The target was a bacterial glutathione S-transferase.

Target sequence: MTKPELFWISGSPPAWRVMLALEVKEIDYISRQLDAAANEHKSADFLNLNPRGQVPVLRVGDAIVRESLAIIAYLDRLQPTPPLLGIDPISTAAIWQWLMDFEHNLCPALATVAQAIFRDRVEDRVDEIAAAIEIVMAEIQQIDSRLSQQQYLYEGSLSATDITFYPSWQWLRRALTKNKIPSARH

Starting binder sequence: MSSLLLDLIKMLVKFFFRLVQKIKNKDDDDDDDKANIKLLSLILKEAEEFLKQVKEIKKNNDDDDDQERAKELIKMLEALLEEVREIKKRRKR

The two are predicted to dock like this:
């Protein structure tokens, strides 16, 4: 099998999701780090791989997969062990339900709060920031409640739920510690 | 047991301190003064809610590490609230 190539940018939580999946499944890969400051993600060569100019992108021979969750689904089919997206209809549905809730609610709210932490002009966005804080507080409280009773976000084993949550959480922690948000794509 | 909520509150309190310092250093005749007053009101409301939540966590949690983190956060929140109330007093009317 052709070794996968992962195109990524430093400070990108979606790219970190894919890196974690690759590591958990013990899949060896070629790292293709792009320089965001040099706009390499907008180069003609990269836009041929992903017209949206976004990372991560996984290339395996002739196959090109974009979108971090789609890449994880590809990897989960390629190397089923350990399973990241469930093993039966109920577990698969529960994991995808959490993933979609995260993508549509918590992840954008986290991004809004993180942007507010590092932007100079929050005055025009006070109501948006307030709403985002309320979403983040409510969702983290539910996650805390669950993790007080179990080691992983879904049942007793690592899954895509943990892999999607952890990079976004650590990105926020790292940005706060350094007093500067890395140049990450939204 | 979980430290995620305490970590989140700590991050937000640090963010609120930075916003308060930025507002404190501005002249009252700044074009953004109306938005800054609204921001101080948000900070006051949220910090008061965080303080209640952290006190409940401290009261109901038997993890020693969480107890110490809650104590630190309570002190930070009380300092933040005191500063926000002082700034609002000086800018009021």

All structures and binding changes came from computational predictions, not measurements.

## Variant 1: L5->V, D7->Y, K38->Y

In the binder's first helix, L5 contacted target M137 and D144, and D7 formed a salt bridge with R173. In the second, K38 touched V126 and paired with D127. Relative to the running best, initially the starting design, these mutations were predicted to bind worse. No reliable pose emerged, possibly because both tyrosines removed complementary charges.

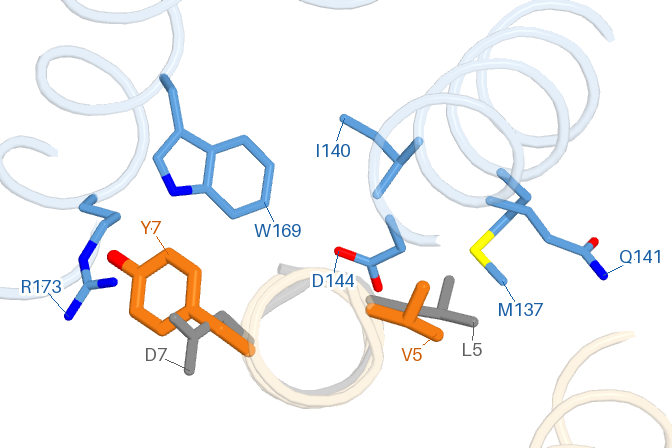
L5->V and D7->Y are overlaid on the earlier pose near M137, D144 and R173, with old side chains gray, new ones orange and target residues blue. Throughout, dashed lines are the polar contacts of just the one model drawn; only those that persist from model to model count as bonds in the text.

## Variant 2: K22->H

K22, in the first helix, hydrogen-bonded to the backbone of target D120. Predicted binding with K22->H held about level. Histidine made no lasting contact, suggesting that this bond was dispensable.

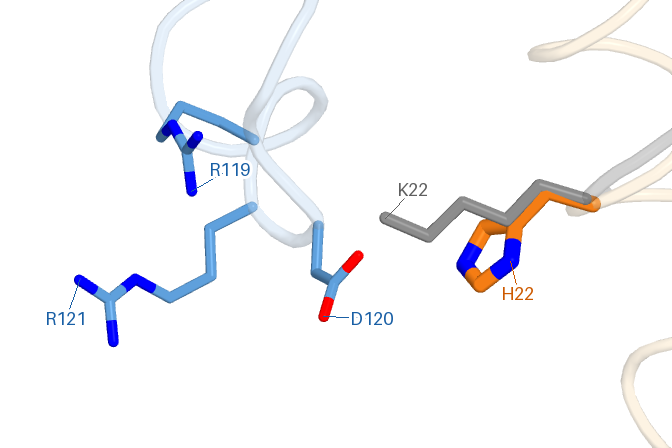
K22->H is shown beside target R119, D120 and R121.

## Variant 3: L4->Y, L8->K

Both first-helix leucines touched target W169, with L4 also against D144 and F165, and L8 against V136, M137 and I140. The variant's modelled hold on the target was weaker. Its placement was uncertain, but this largely nonpolar patch may have resisted lysine's charge or tyrosine's bulk.

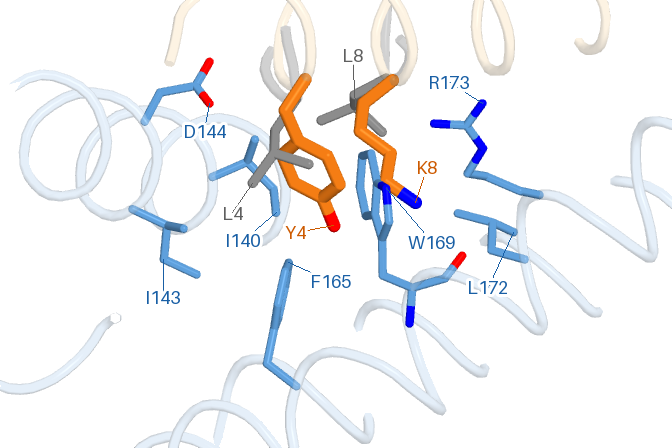
L4->Y and L8->K are overlaid on the earlier pose near target I140, F165 and W169.

## Variant 4: S2->V, F16->E

S2, near the N-terminus, hydrogen-bonded to target D144, and first-helix F16 rested against I133. With these mutations, computed binding stayed roughly put. The pose changed, however: V2 grazed P182 to A184, while E16 met W169 and formed a salt bridge with R173, perhaps compensating for the original contacts.

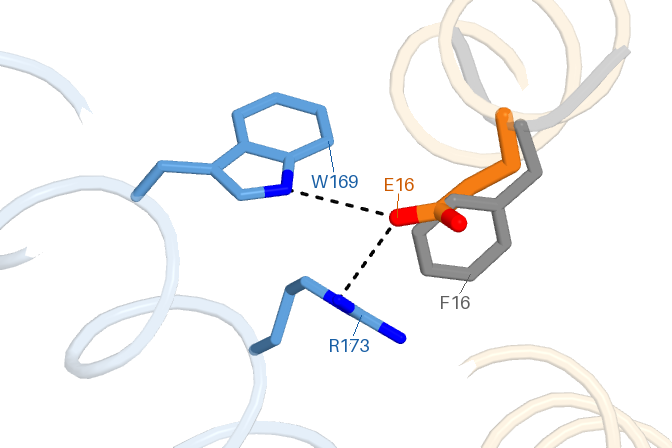
F16->E is shown near target W169 and R173, with the old binder overlaid on the new pose.

## Variant 5: S3->D, I9->P, F16->L

S3 brushed target D144, while first-helix I9 and F16 lay against M137 and I133, respectively. Versus the running best, the variant was predicted to bind worse. It had no dependable pose. Proline may have disrupted the helix, or D3 repelled D144.

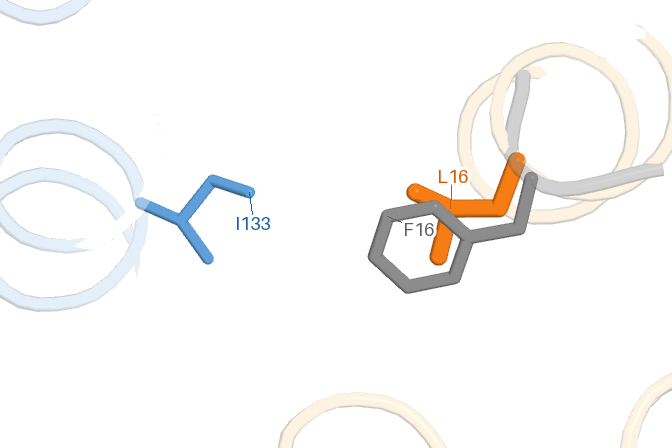
F16->L is overlaid on the earlier pose beside target I133.

## Variant 6: Q53->K

Q53, in the second helix, only grazed target M137. With Q53->K, expected affinity rose sharply, and this became the running best. K53 lay against M137 and hydrogen-bonded to Q141, while binder R18 gained a salt bridge with D120. Lysine probably suited the site because its long aliphatic stem could cover methionine while its amine reached a polar partner.

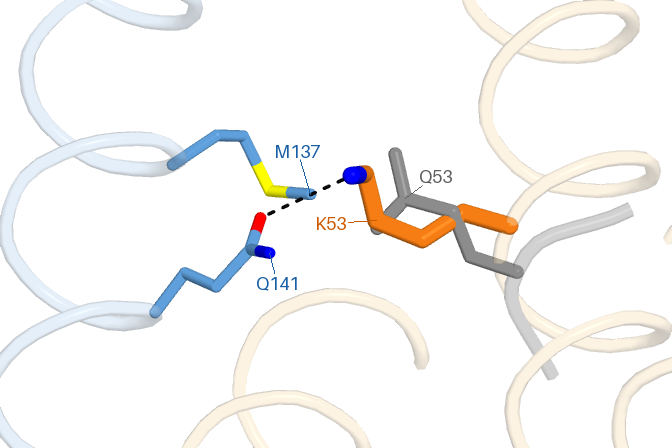
Q53->K is shown with target M137 and Q141.

## Variant 7: L12->K, K22->E, F50->L

First-helix L12 lightly touched target V113, I133 and M137, K22 bonded to the D120 backbone, and second-helix F50 lay against M137. Relative to the running best, predicted binding was far worse. No reliable pose remained. A charge beside nonpolar residues, a glutamate near acidic D120 and E123, or a smaller side chain at M137 could each have contributed.

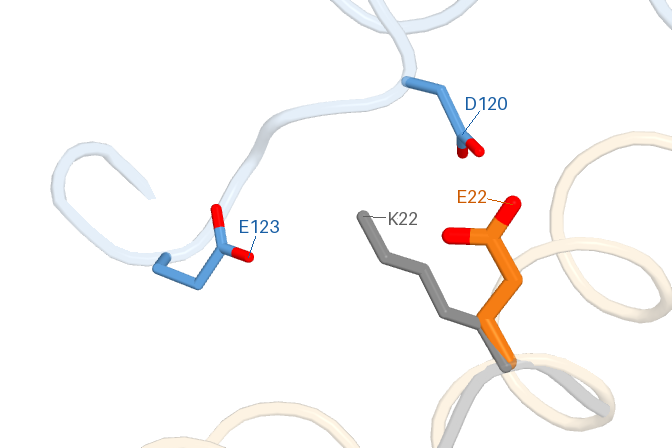
K22->E is overlaid on the earlier pose near target D120 and E123.

## Variant 8: I9->Q, K22->G, A35->V

I9 contacted target M137, K22 the D120 backbone, and second-helix A35 touched E123. Modelled binding worsened greatly. Q9 and V35 kept their partners, but G22 had none. Despite new packing by binder M11 and L12, R18 lost its bonds to I117 and D120, and K53 left M137. Glycine may have loosened the helix, or glutamine suited M137 poorly.

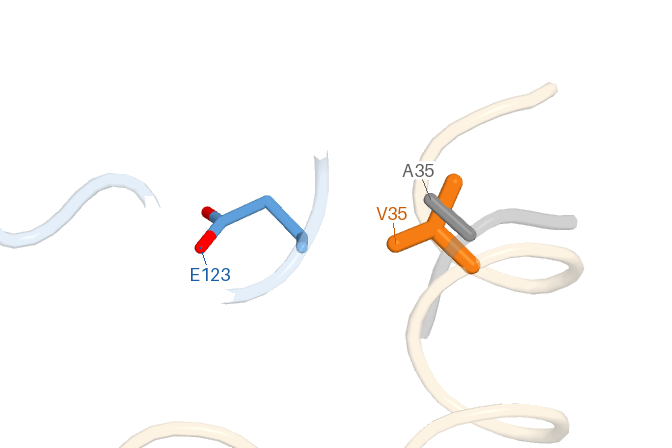
A35->V is shown beside target E123.

## Variant 9: F16->V

Binder F16 rested against target I133. In the F16->V variant, the predicted hold was much weaker. No trustworthy pose emerged. Valine probably lacked the reach to support this arrangement, whereas glutamate, alongside S2->V, had found another partner in a different pose.

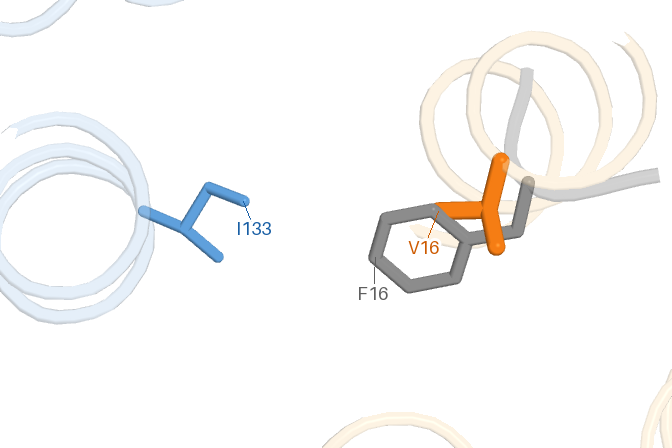
F16->V is shown beside target I133.

## Variant 10: L12->V

Binder L12 made only glancing contact with target V113, I133 and M137. Computed binding with L12->V went down steeply. V12 grazed only I133, and binder L5 lost its backbone hydrogen bond to D144. Such light contacts hardly explained the drop, although valine's shorter reach and lower helix propensity may have unsettled the first helix.

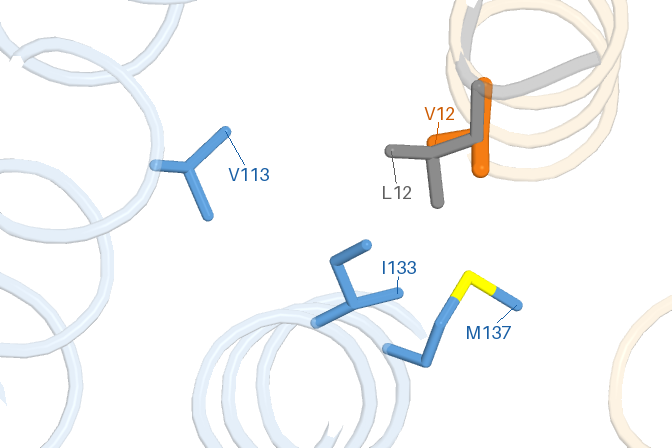
L12->V is shown with target V113, I133 and M137.

## Variant 11: F15->L, A35->Y

First-helix F15 lay against target A116 and I117, and A35 against E123. Versus the running best, the variant was predicted to bind about equally well. Both replacements kept those partners, suggesting some freedom in size. Binder R18 lost its bonds to I117 and D120, and D32 approached the like-charged E123, at no evident net cost.

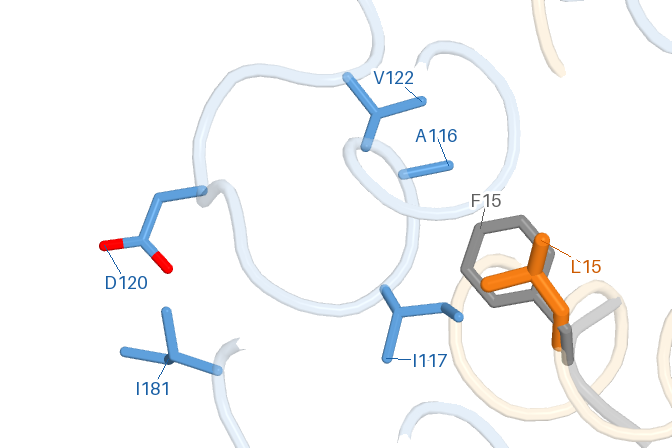
F15->L is shown near target A116, I117 and V122.

## Variant 12: M11->F

First-helix M11 touched target W169, L172, R173 and L176. With M11->F, expected affinity held roughly steady. F11 retained only L176, and binder L5 lost its backbone bond to D144. Methionine's broader packing therefore seemed inessential.

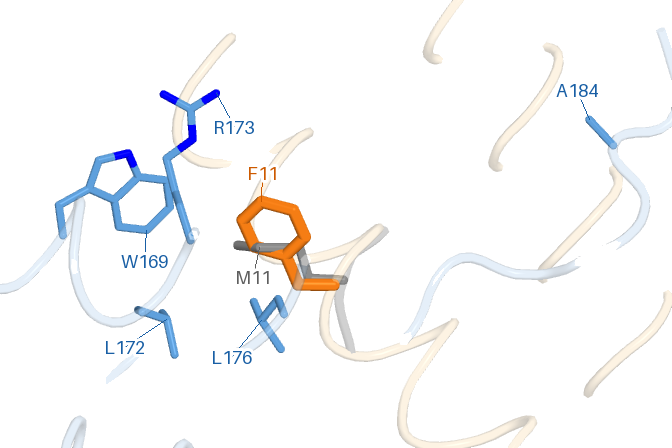
M11->F is shown with target W169, L172, R173 and L176.

## Variant 13: L39->V

Second-helix L39 rested on target V122. Relative to the running best, L39->V was predicted to bind better, and it was carried forward. V39 touched both V122 and E123. The shorter side chain may have let the helix settle closer to this target loop.

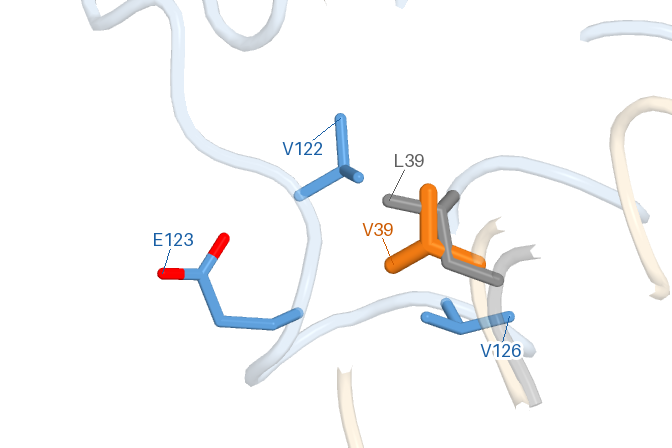
L39->V is shown with target V122, E123 and V126.

## Variant 14: M11->E

Binder M11 now contacted target W169, R173, L176 and T177. Modelled binding with M11->E was about the same. E11 touched only L176 and formed no salt bridge with R173. As with phenylalanine, the position appeared tolerant of reduced packing.

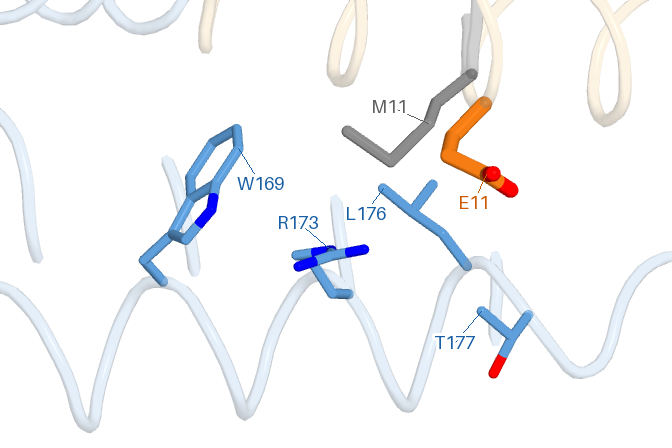
M11->E is shown with target W169, R173, L176 and T177.

## Variant 15: L42->V, E46->L

In the second helix, L42 lay against target V126 and A130, and E46 sat near the like-charged E134. The variant's predicted hold was stronger, making it the running best. V42 kept only V126, while L46 covered A130, I133 and E134. Binder M1 gained contact with L147 and L12 with I133, and V39 traded E123 for V126. Replacing repulsion with nonpolar packing plausibly helped, although neither mutation was tested alone.

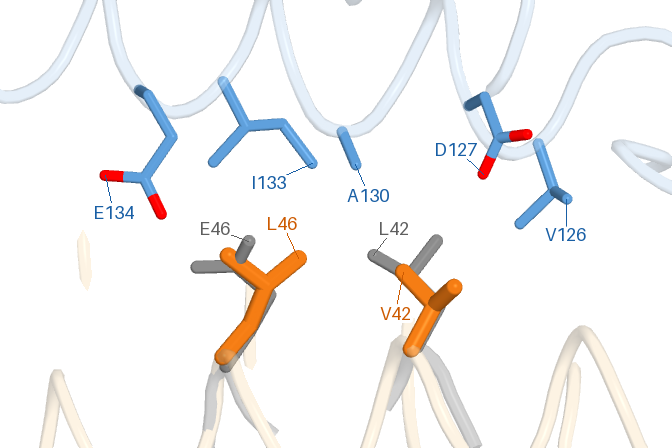
E46->L and L42->V are shown with target V126, A130, I133 and E134.

## Variant 16: M1->S

The binder's N-terminal M1 touched target L147. Computed binding with M1->S stayed about where it was. S1 met S148 instead. Binder F15 and R18 gained packing against D120, while S3, D7 and L19 lost contacts. The terminal side chain apparently mattered little.

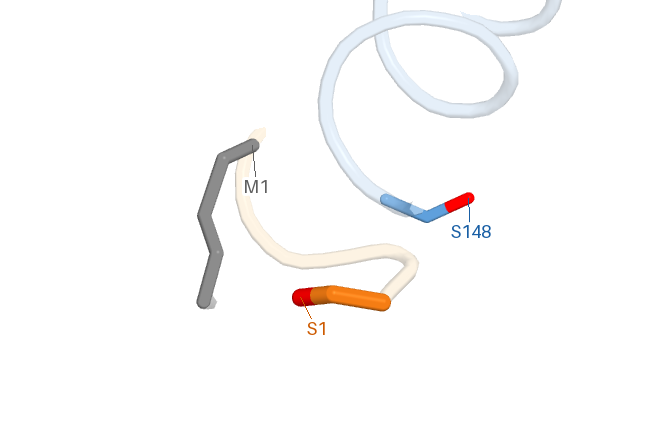
M1->S is shown beside target S148, with the old binder overlaid on the new pose.

## Variant 17: M11->E, K14->E, K38->H

Binder M11 touched target W169, R173 and L176, first-helix K14 had no stable partner, and K38 contacted V126 and paired with D127. Versus the running best, the variant was predicted to bind better, and it was kept. E11 and E14 formed salt bridges with R173 and K180, respectively, and H38 hydrogen-bonded to D127. Binder L12, F15 and R18 gained contact with L176, while M1, D7 and F15 lost L147, W169 and A116, respectively. The glutamates probably complemented this basic patch, but M11->E alone had been neutral on an earlier design, so no single mutation could be credited.

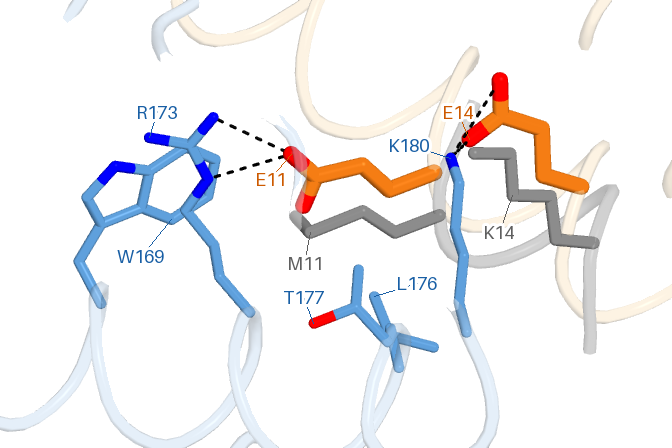
M11->E and K14->E are shown with target R173, L176, T177 and K180.

## Final design and target preferences

Variant 17 was the overall best, combining M11->E, K14->E, K38->H, L39->V, L42->V, E46->L and Q53->K. Its interface was modelled with confidence, and it was predicted to bind far better than the starting design.

Final binder sequence: MSSLLLDLIKELVEFFFRLVQKIKNKDDDDDDDKANIHVLSVILKLAEEFLKKVKEIKKNNDDDDDQERAKELIKMLEALLEEVREIKKRRKR

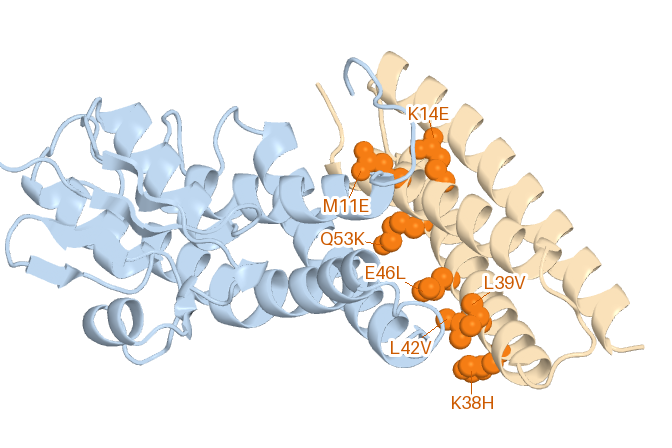
The final complex is shown with the target pale blue, the binder pale orange and the side chains that differ from the start as orange spheres.

The predictions favored a nonpolar center, with binder L4, L5, L8, I9, L12, L46 and F50 covering the target surface around I133, M137, I140, F165 and W169. Compact valines at binder positions 39 and 42 suited target V126. Around this center, the predictions favored complementary polar groups: lysine at 53 for target Q141, glutamates at 11 and 14 for R173 and K180, and a hydrogen-bond donor at 38 for D127. Binder positions 1 and 11 tolerated individual changes, as did 22 with histidine.

The clearest mutations to avoid were valines at binder positions 12 and 16. Combined mutations also argued, less firmly, against lysine at 8 or 12, proline or glycine in the first helix, and acidic side chains facing target D120, E134 or D144.